The starting design was a nanobody set against the UPF0102 protein ENJ42_03895 from Alphaproteobacteria, touching it with all three CDR loops and part of the framework. All structures and outcomes here were computed, and none was checked by experiment.

Target sequence: MTPRPNRKRAEKQGRRAEFLAALLLQAKGYKILARRYKTGAGEIDIVARTKSTVVFVEVKARTDLQTAEKSLFPQMQKRIENASDIFMARTLSVQKLTMRYDAIFVLPGFLGIPKFVHRKDAWRAW

Starting nanobody: QVQLVETGGGLVQAGGSLRLSCVASGGIFILLRAGWFRQAPGKERDFVAGIYIPNGQTYYQDSVKGRFTISRDNAKNTVYLQMNSLKPEDTAVYYCKAFVLLLTPPEIVEDVWGRGTLVTVSS

With each chain numbered sequentially, rather than by an antibody scheme, L32 and R33 of CDR1 lay against the target's helical residue D85. CDR2 reached from that helix to the target's stretch from Q95 to M99, while CDR3 covered the target's A41, N82 and I86 and made salt bridges to its K78 and R90. The binder's aromatic residues F47, Y59 and F99 gathered around the target's last residue, W126. This design served as the first lead, and each mutant was made from, and compared with, the current lead.

The first mutant carried R33H in CDR1, and its predicted binding was weaker. Arginine had rested against the target's D85 and W126 and formed a salt bridge with D85. Histidine is shorter and mostly uncharged, so it probably could not maintain that pairing, although the mutant could not be placed reliably enough to tell.

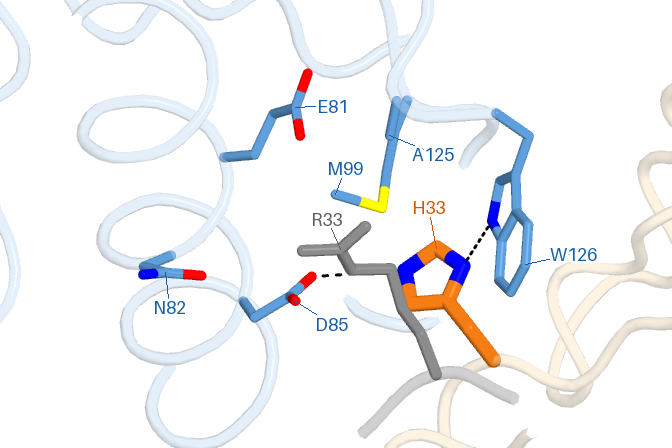
R33H, with the old side chain in gray, the new one in orange and target residues, including D85 and W126, in blue. Only one of the repeated predictions is pictured each time, with dashes for its possible hydrogen bonds; the text follows the consensus of the predictions, so the two can differ.

With Q57Y in CDR2, the modelled interface deteriorated. Glutamine had lain against the target's T98 and hydrogen-bonded to the backbone of its M99. No dependable pose emerged for the mutant, but a rigid aromatic ring would plausibly struggle to meet a strand's backbone as a flexible amide can.

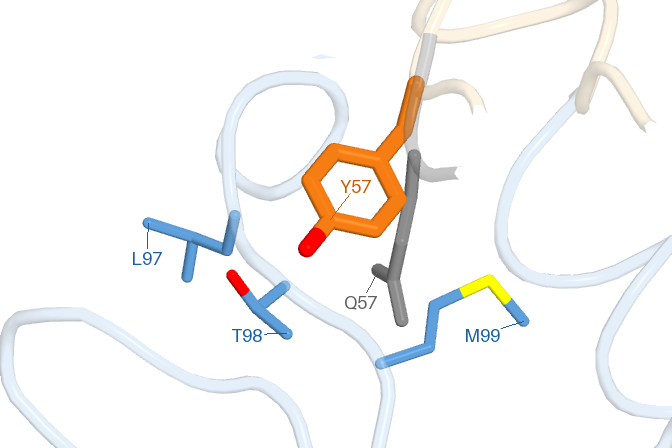
Q57Y beside the target's L97, T98 and M99.

Y59F, also in CDR2, left predicted binding about the same. Both rings packed against the target's W126, which suggested that the tyrosine hydroxyl added little. The current lead kept Y59.

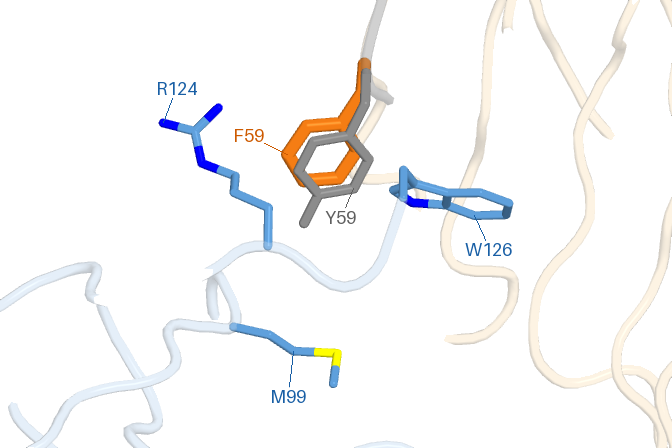
Y59F with the target's M99, R124 and W126.

The CDR2 mutant N55D was expected to be a weaker binder. Asparagine had touched the target's K96 and hydrogen-bonded to the backbone of its L97. Aspartate has nearly the same shape but carries a charge, which may have been costly to bring against this stretch. The mutant's position was too uncertain to confirm that reading.

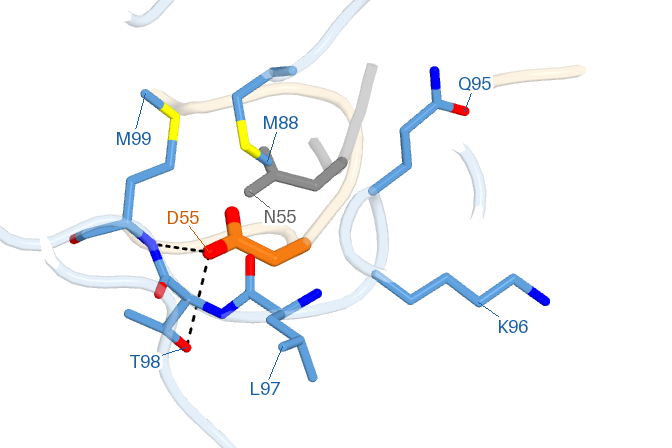
N55D alongside the target's M88 and residues Q95 to M99.

In CDR3, V109Y weakened predicted binding. Valine had sat among the target's A41, N82 and I86, where a loop met the helix. Tyrosine may have been too bulky for that spot, though the mutant yielded no trustworthy arrangement to inspect.

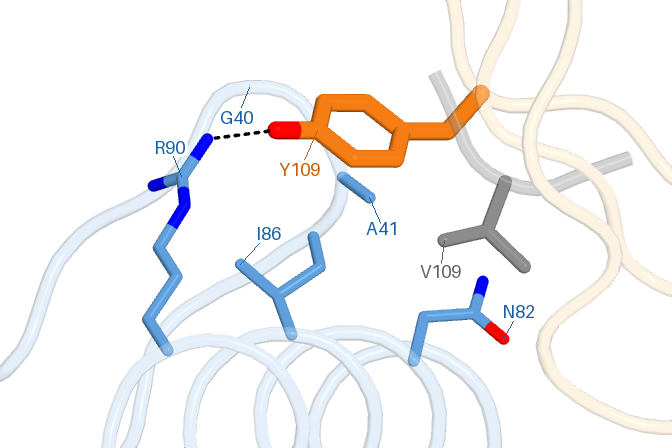
V109Y among target residues including A41, N82 and I86.

The replacement Y52H in CDR2 made predicted binding much stronger. Tyrosine had contacted the target's D85, M88 and M99 and hydrogen-bonded to the D85 backbone. Histidine kept only the packing against M99, while the binder's nearby N55 gained contact with the target's Q95 and M99. The smaller ring may have let the loop settle more comfortably, so that a residue touching less served its neighbours better. This mutant became the current lead.

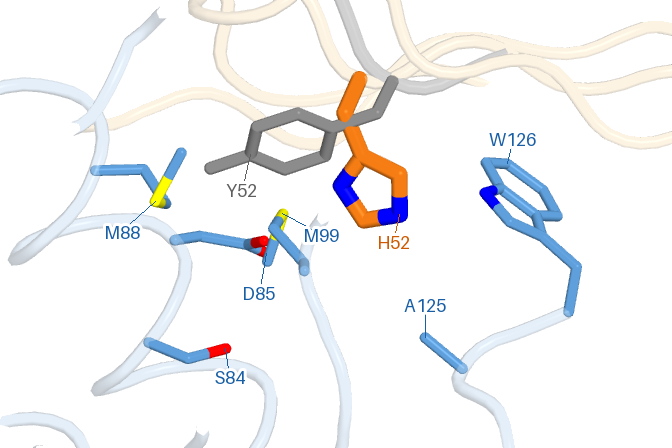
Y52H with target residues including D85, M88 and M99.

When F99S was made in CDR3 of that lead, the modelled interface deteriorated sharply. Phenylalanine had leaned on the target's W126, whereas serine only grazed its K78. The binder's R33 gained a hydrogen bond to the target's Y101, but its N55 and Q57 both lost their packing against the target's M99. Removing a large hydrophobic side chain therefore seemed to unsettle the interface well beyond the site itself.

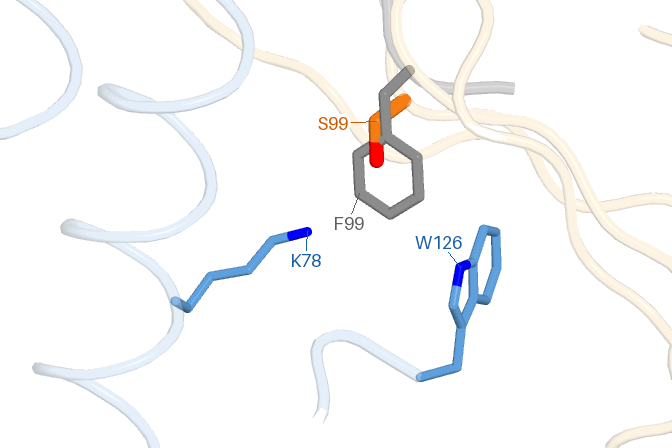
F99S with the target's K78 and W126.

Y59K was expected to give a far weaker binder. Lysine hydrogen-bonded to the backbone of the target's W126, in place of the packing that tyrosine had provided. The binder's N55 also lost its packing with the target's Q95 and M99, as did Q57 with M99. Since phenylalanine had been tolerated earlier, the aromatic ring was probably what mattered here, and a hydrogen bond was a poor substitute.

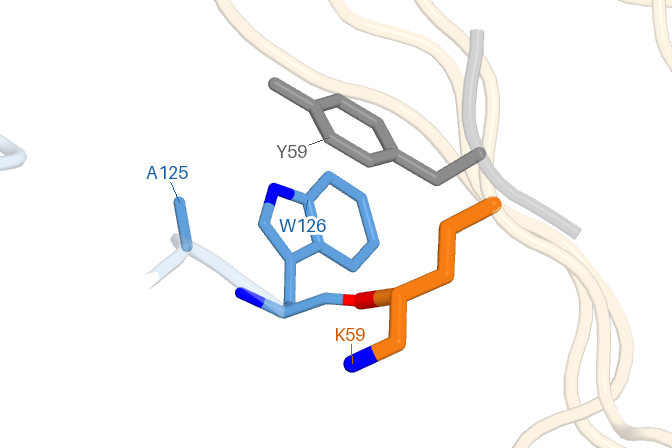
Y59K next to the target's A125 and W126.

With N55P, the modelled interface improved. In the current lead, asparagine had touched the target's M88, Q95 and M99 and hydrogen-bonded to its L97 backbone. Proline gave up that bond and nestled against M88, K96, L97 and M99, while the binder's P54 lost contact with the target's A89. A nonpolar ring likely suited these methionines and leucine better than an amide or the charged aspartate, and it may also have stiffened the loop. N55P was carried forward alongside Y52H.

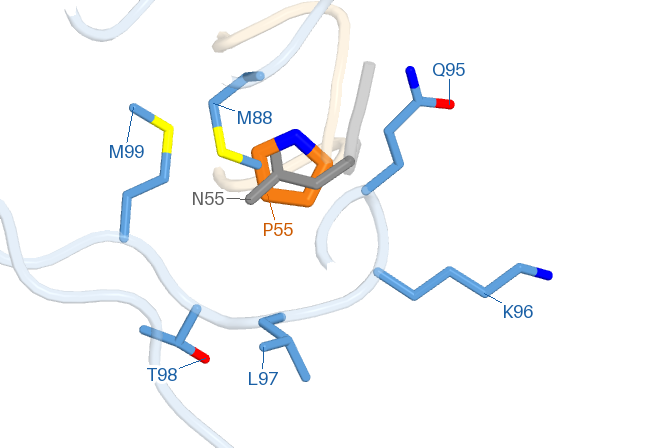
N55P alongside the target's M88 and residues Q95 to M99.

E107D in CDR3 made no appreciable difference to predicted binding. Aspartate preserved glutamate's salt bridge with the target's R90 and added a hydrogen bond to the backbone of the target's G40, plus a main-chain bond with its A41. Either acid apparently sufficed, and the contacts did not explain why the extra bonds brought no gain. E107 stayed.

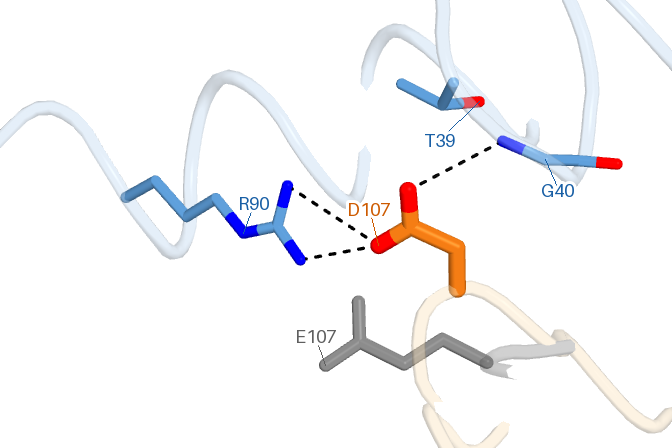
E107D with the target's T39, G40 and R90.

The CDR3 mutant D111E was expected to bind about as well as the current lead. By this stage aspartate only brushed the target's K78, and the longer glutamate formed a salt bridge with it. Such pairs compete with water and restrict flexible side chains, which may have cancelled the benefit. The replacement was not kept.

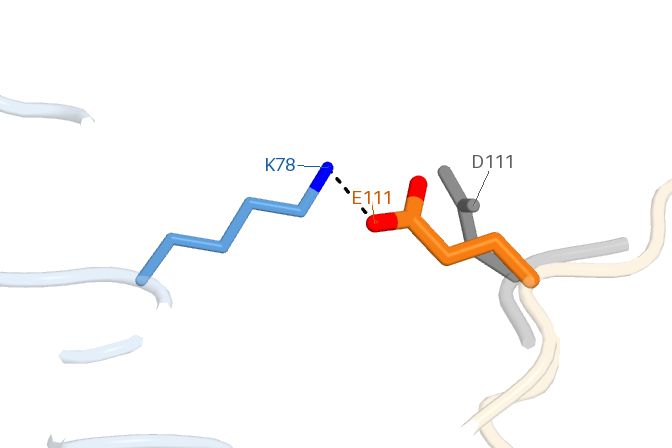
D111E near the target's K78.

After P106Y, also in CDR3, the modelled interface was essentially as good as before. Neither residue made lasting contact with the target, so the larger side chain presumably had nothing to engage. Proline remained.

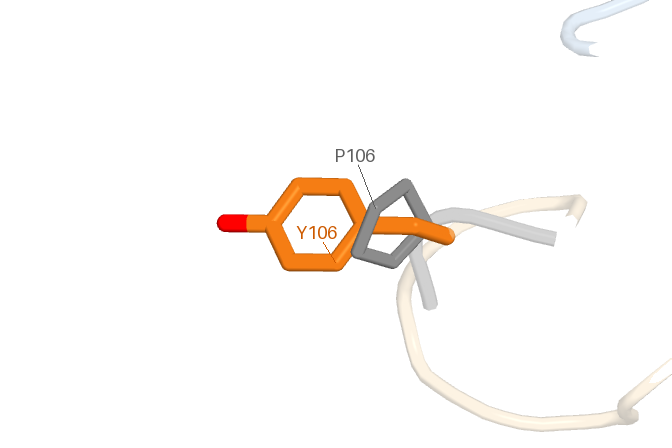
P106Y, with no target residue close enough to be drawn.

Predicted binding held level with F99L. Leucine packed against the target's N82 instead of W126, and the binder's F37 also lost touch with W126. In exchange, the binder's L32 reached the target's I86, and its R33 and H52 hydrogen-bonded to the target's N82 and D85, respectively. Set beside serine, this suggested that position 99 needed hydrophobic bulk more than an aromatic ring as such. The current lead retained F99.

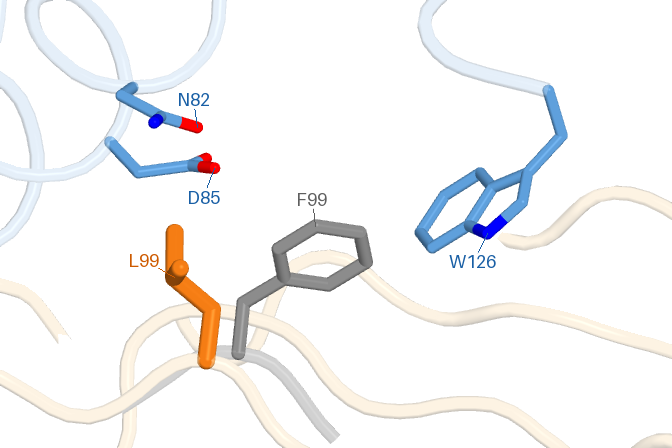
F99L with the target's N82, D85 and W126.

L101W in CDR3 neither strengthened nor weakened predicted binding to any clear degree. Leucine had touched the target's I86, and tryptophan extended that contact along the helix to A89 and R90. The contacts offered no clear reason why the wider coverage failed to help, and leucine was left in place.

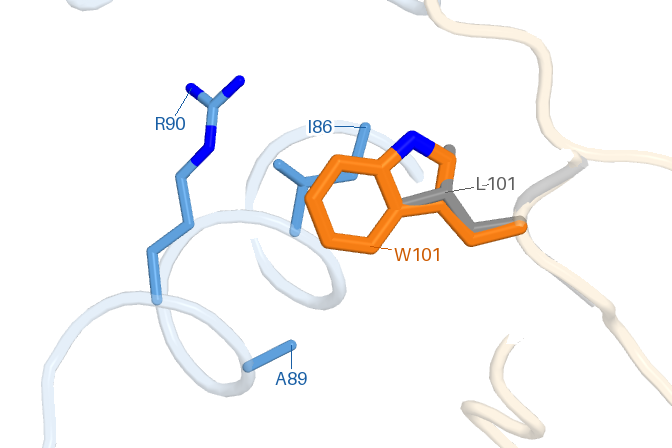
L101W beside the target's I86, A89 and R90.

For H52V, predicted binding was much weaker. Valine still touched the target's M99, as histidine had, but the binder's R33 lost its packing against the target's D85 and A125, while P54 regained contact with the target's A89. Simply being smaller than tyrosine was thus not enough. Histidine's flat, polar ring of intermediate size probably supported the surrounding residues in a way that branched valine could not.

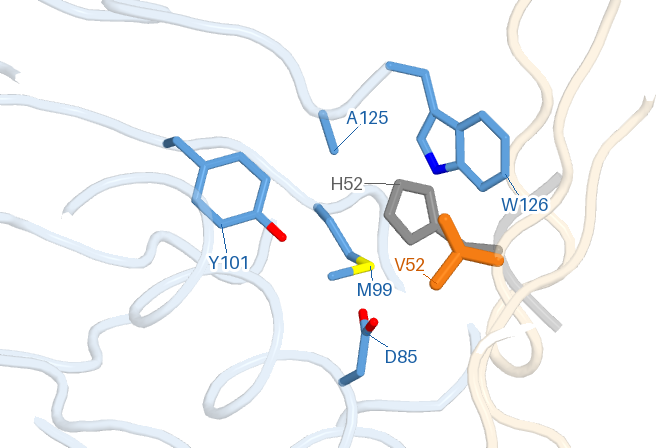
H52V with target residues including D85, M99 and A125.

Q57Y was then made in the lead carrying H52 and P55, and the modelled interface deteriorated greatly. Tyrosine stayed against the target's T98 but lost both the packing and the backbone hydrogen bond with its M99. The binder's P55 also came away from the target's K96 and L97. New polar contacts did not compensate: the binder's R33 formed a salt bridge with the target's E81 and traded packing on A125 for a bond to its backbone, and H52 hydrogen-bonded to the target's D85. Both tests of this replacement pointed to glutamine as an anchor for CDR2 on the strand.

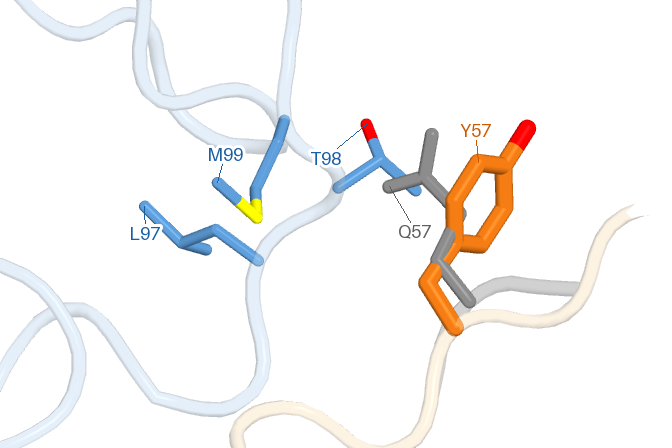
Q57Y with the target's L97, T98 and M99.

The V109I mutant was expected to be a comparable binder. Isoleucine met the same target residues as valine, A41, N82 and I86, so the site seemed to accept a slightly larger branched side chain, though not the earlier tyrosine. Valine was retained.

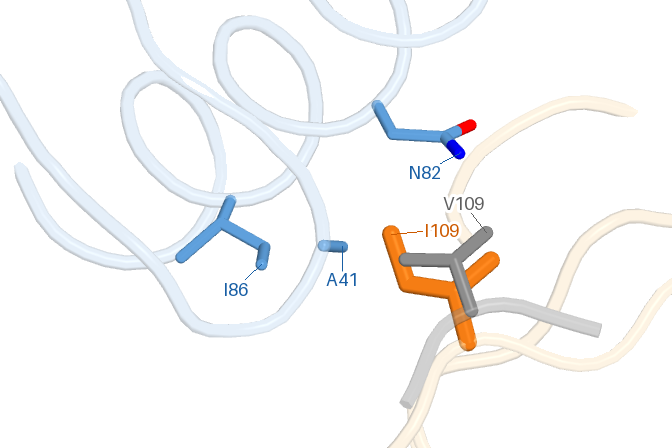
V109I among the target's A41, N82 and I86.

The best design overall carried Y52H and N55P, both in CDR2. Its interface was modelled with confidence, and its predicted binding was much stronger than that of the starting nanobody.

Final nanobody: QVQLVETGGGLVQAGGSLRLSCVASGGIFILLRAGWFRQAPGKERDFVAGIHIPPGQTYYQDSVKGRFTISRDNAKNTVYLQMNSLKPEDTAVYYCKAFVLLLTPPEIVEDVWGRGTLVTVSS

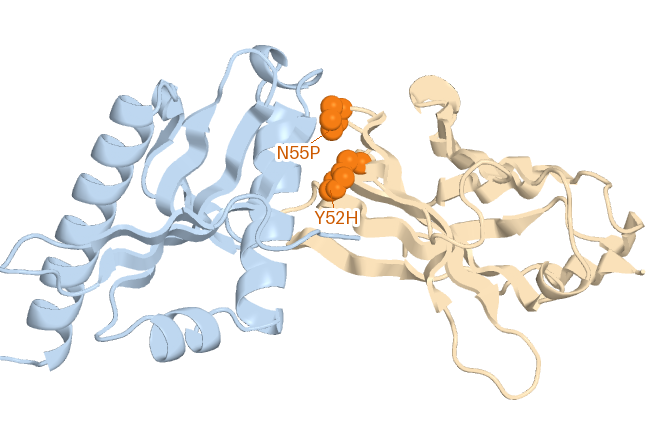
The whole final complex, with the target in pale blue, the binder in pale orange and the side chains that differ from the start as orange spheres.

Against this target, the predictions favored a CDR2 fitted closely to the target's M88 and its stretch from Q95 to M99. That meant histidine at binder position 52 rather than tyrosine or valine, proline at 55 rather than asparagine or aspartate, and glutamine at 57 to bond with the strand backbone. Around the target's W126, which the framework's F37 and F47 also touched, they favored an aromatic ring at binder position 59 and a sizeable hydrophobic residue at 99. Along the helix, they favored arginine at 33 to pair with the target's D85 and a compact branched side chain at 109.

Either acid served at binder positions 107 and 111, and larger rings at 101 or 106 brought no predicted gain. The replacements to avoid were those that shortened and neutralized R33, put valine at 52, introduced aspartate at 55 or lysine at 59, shrank 99 to a small polar residue, or placed a bulky tyrosine at 57 or 109.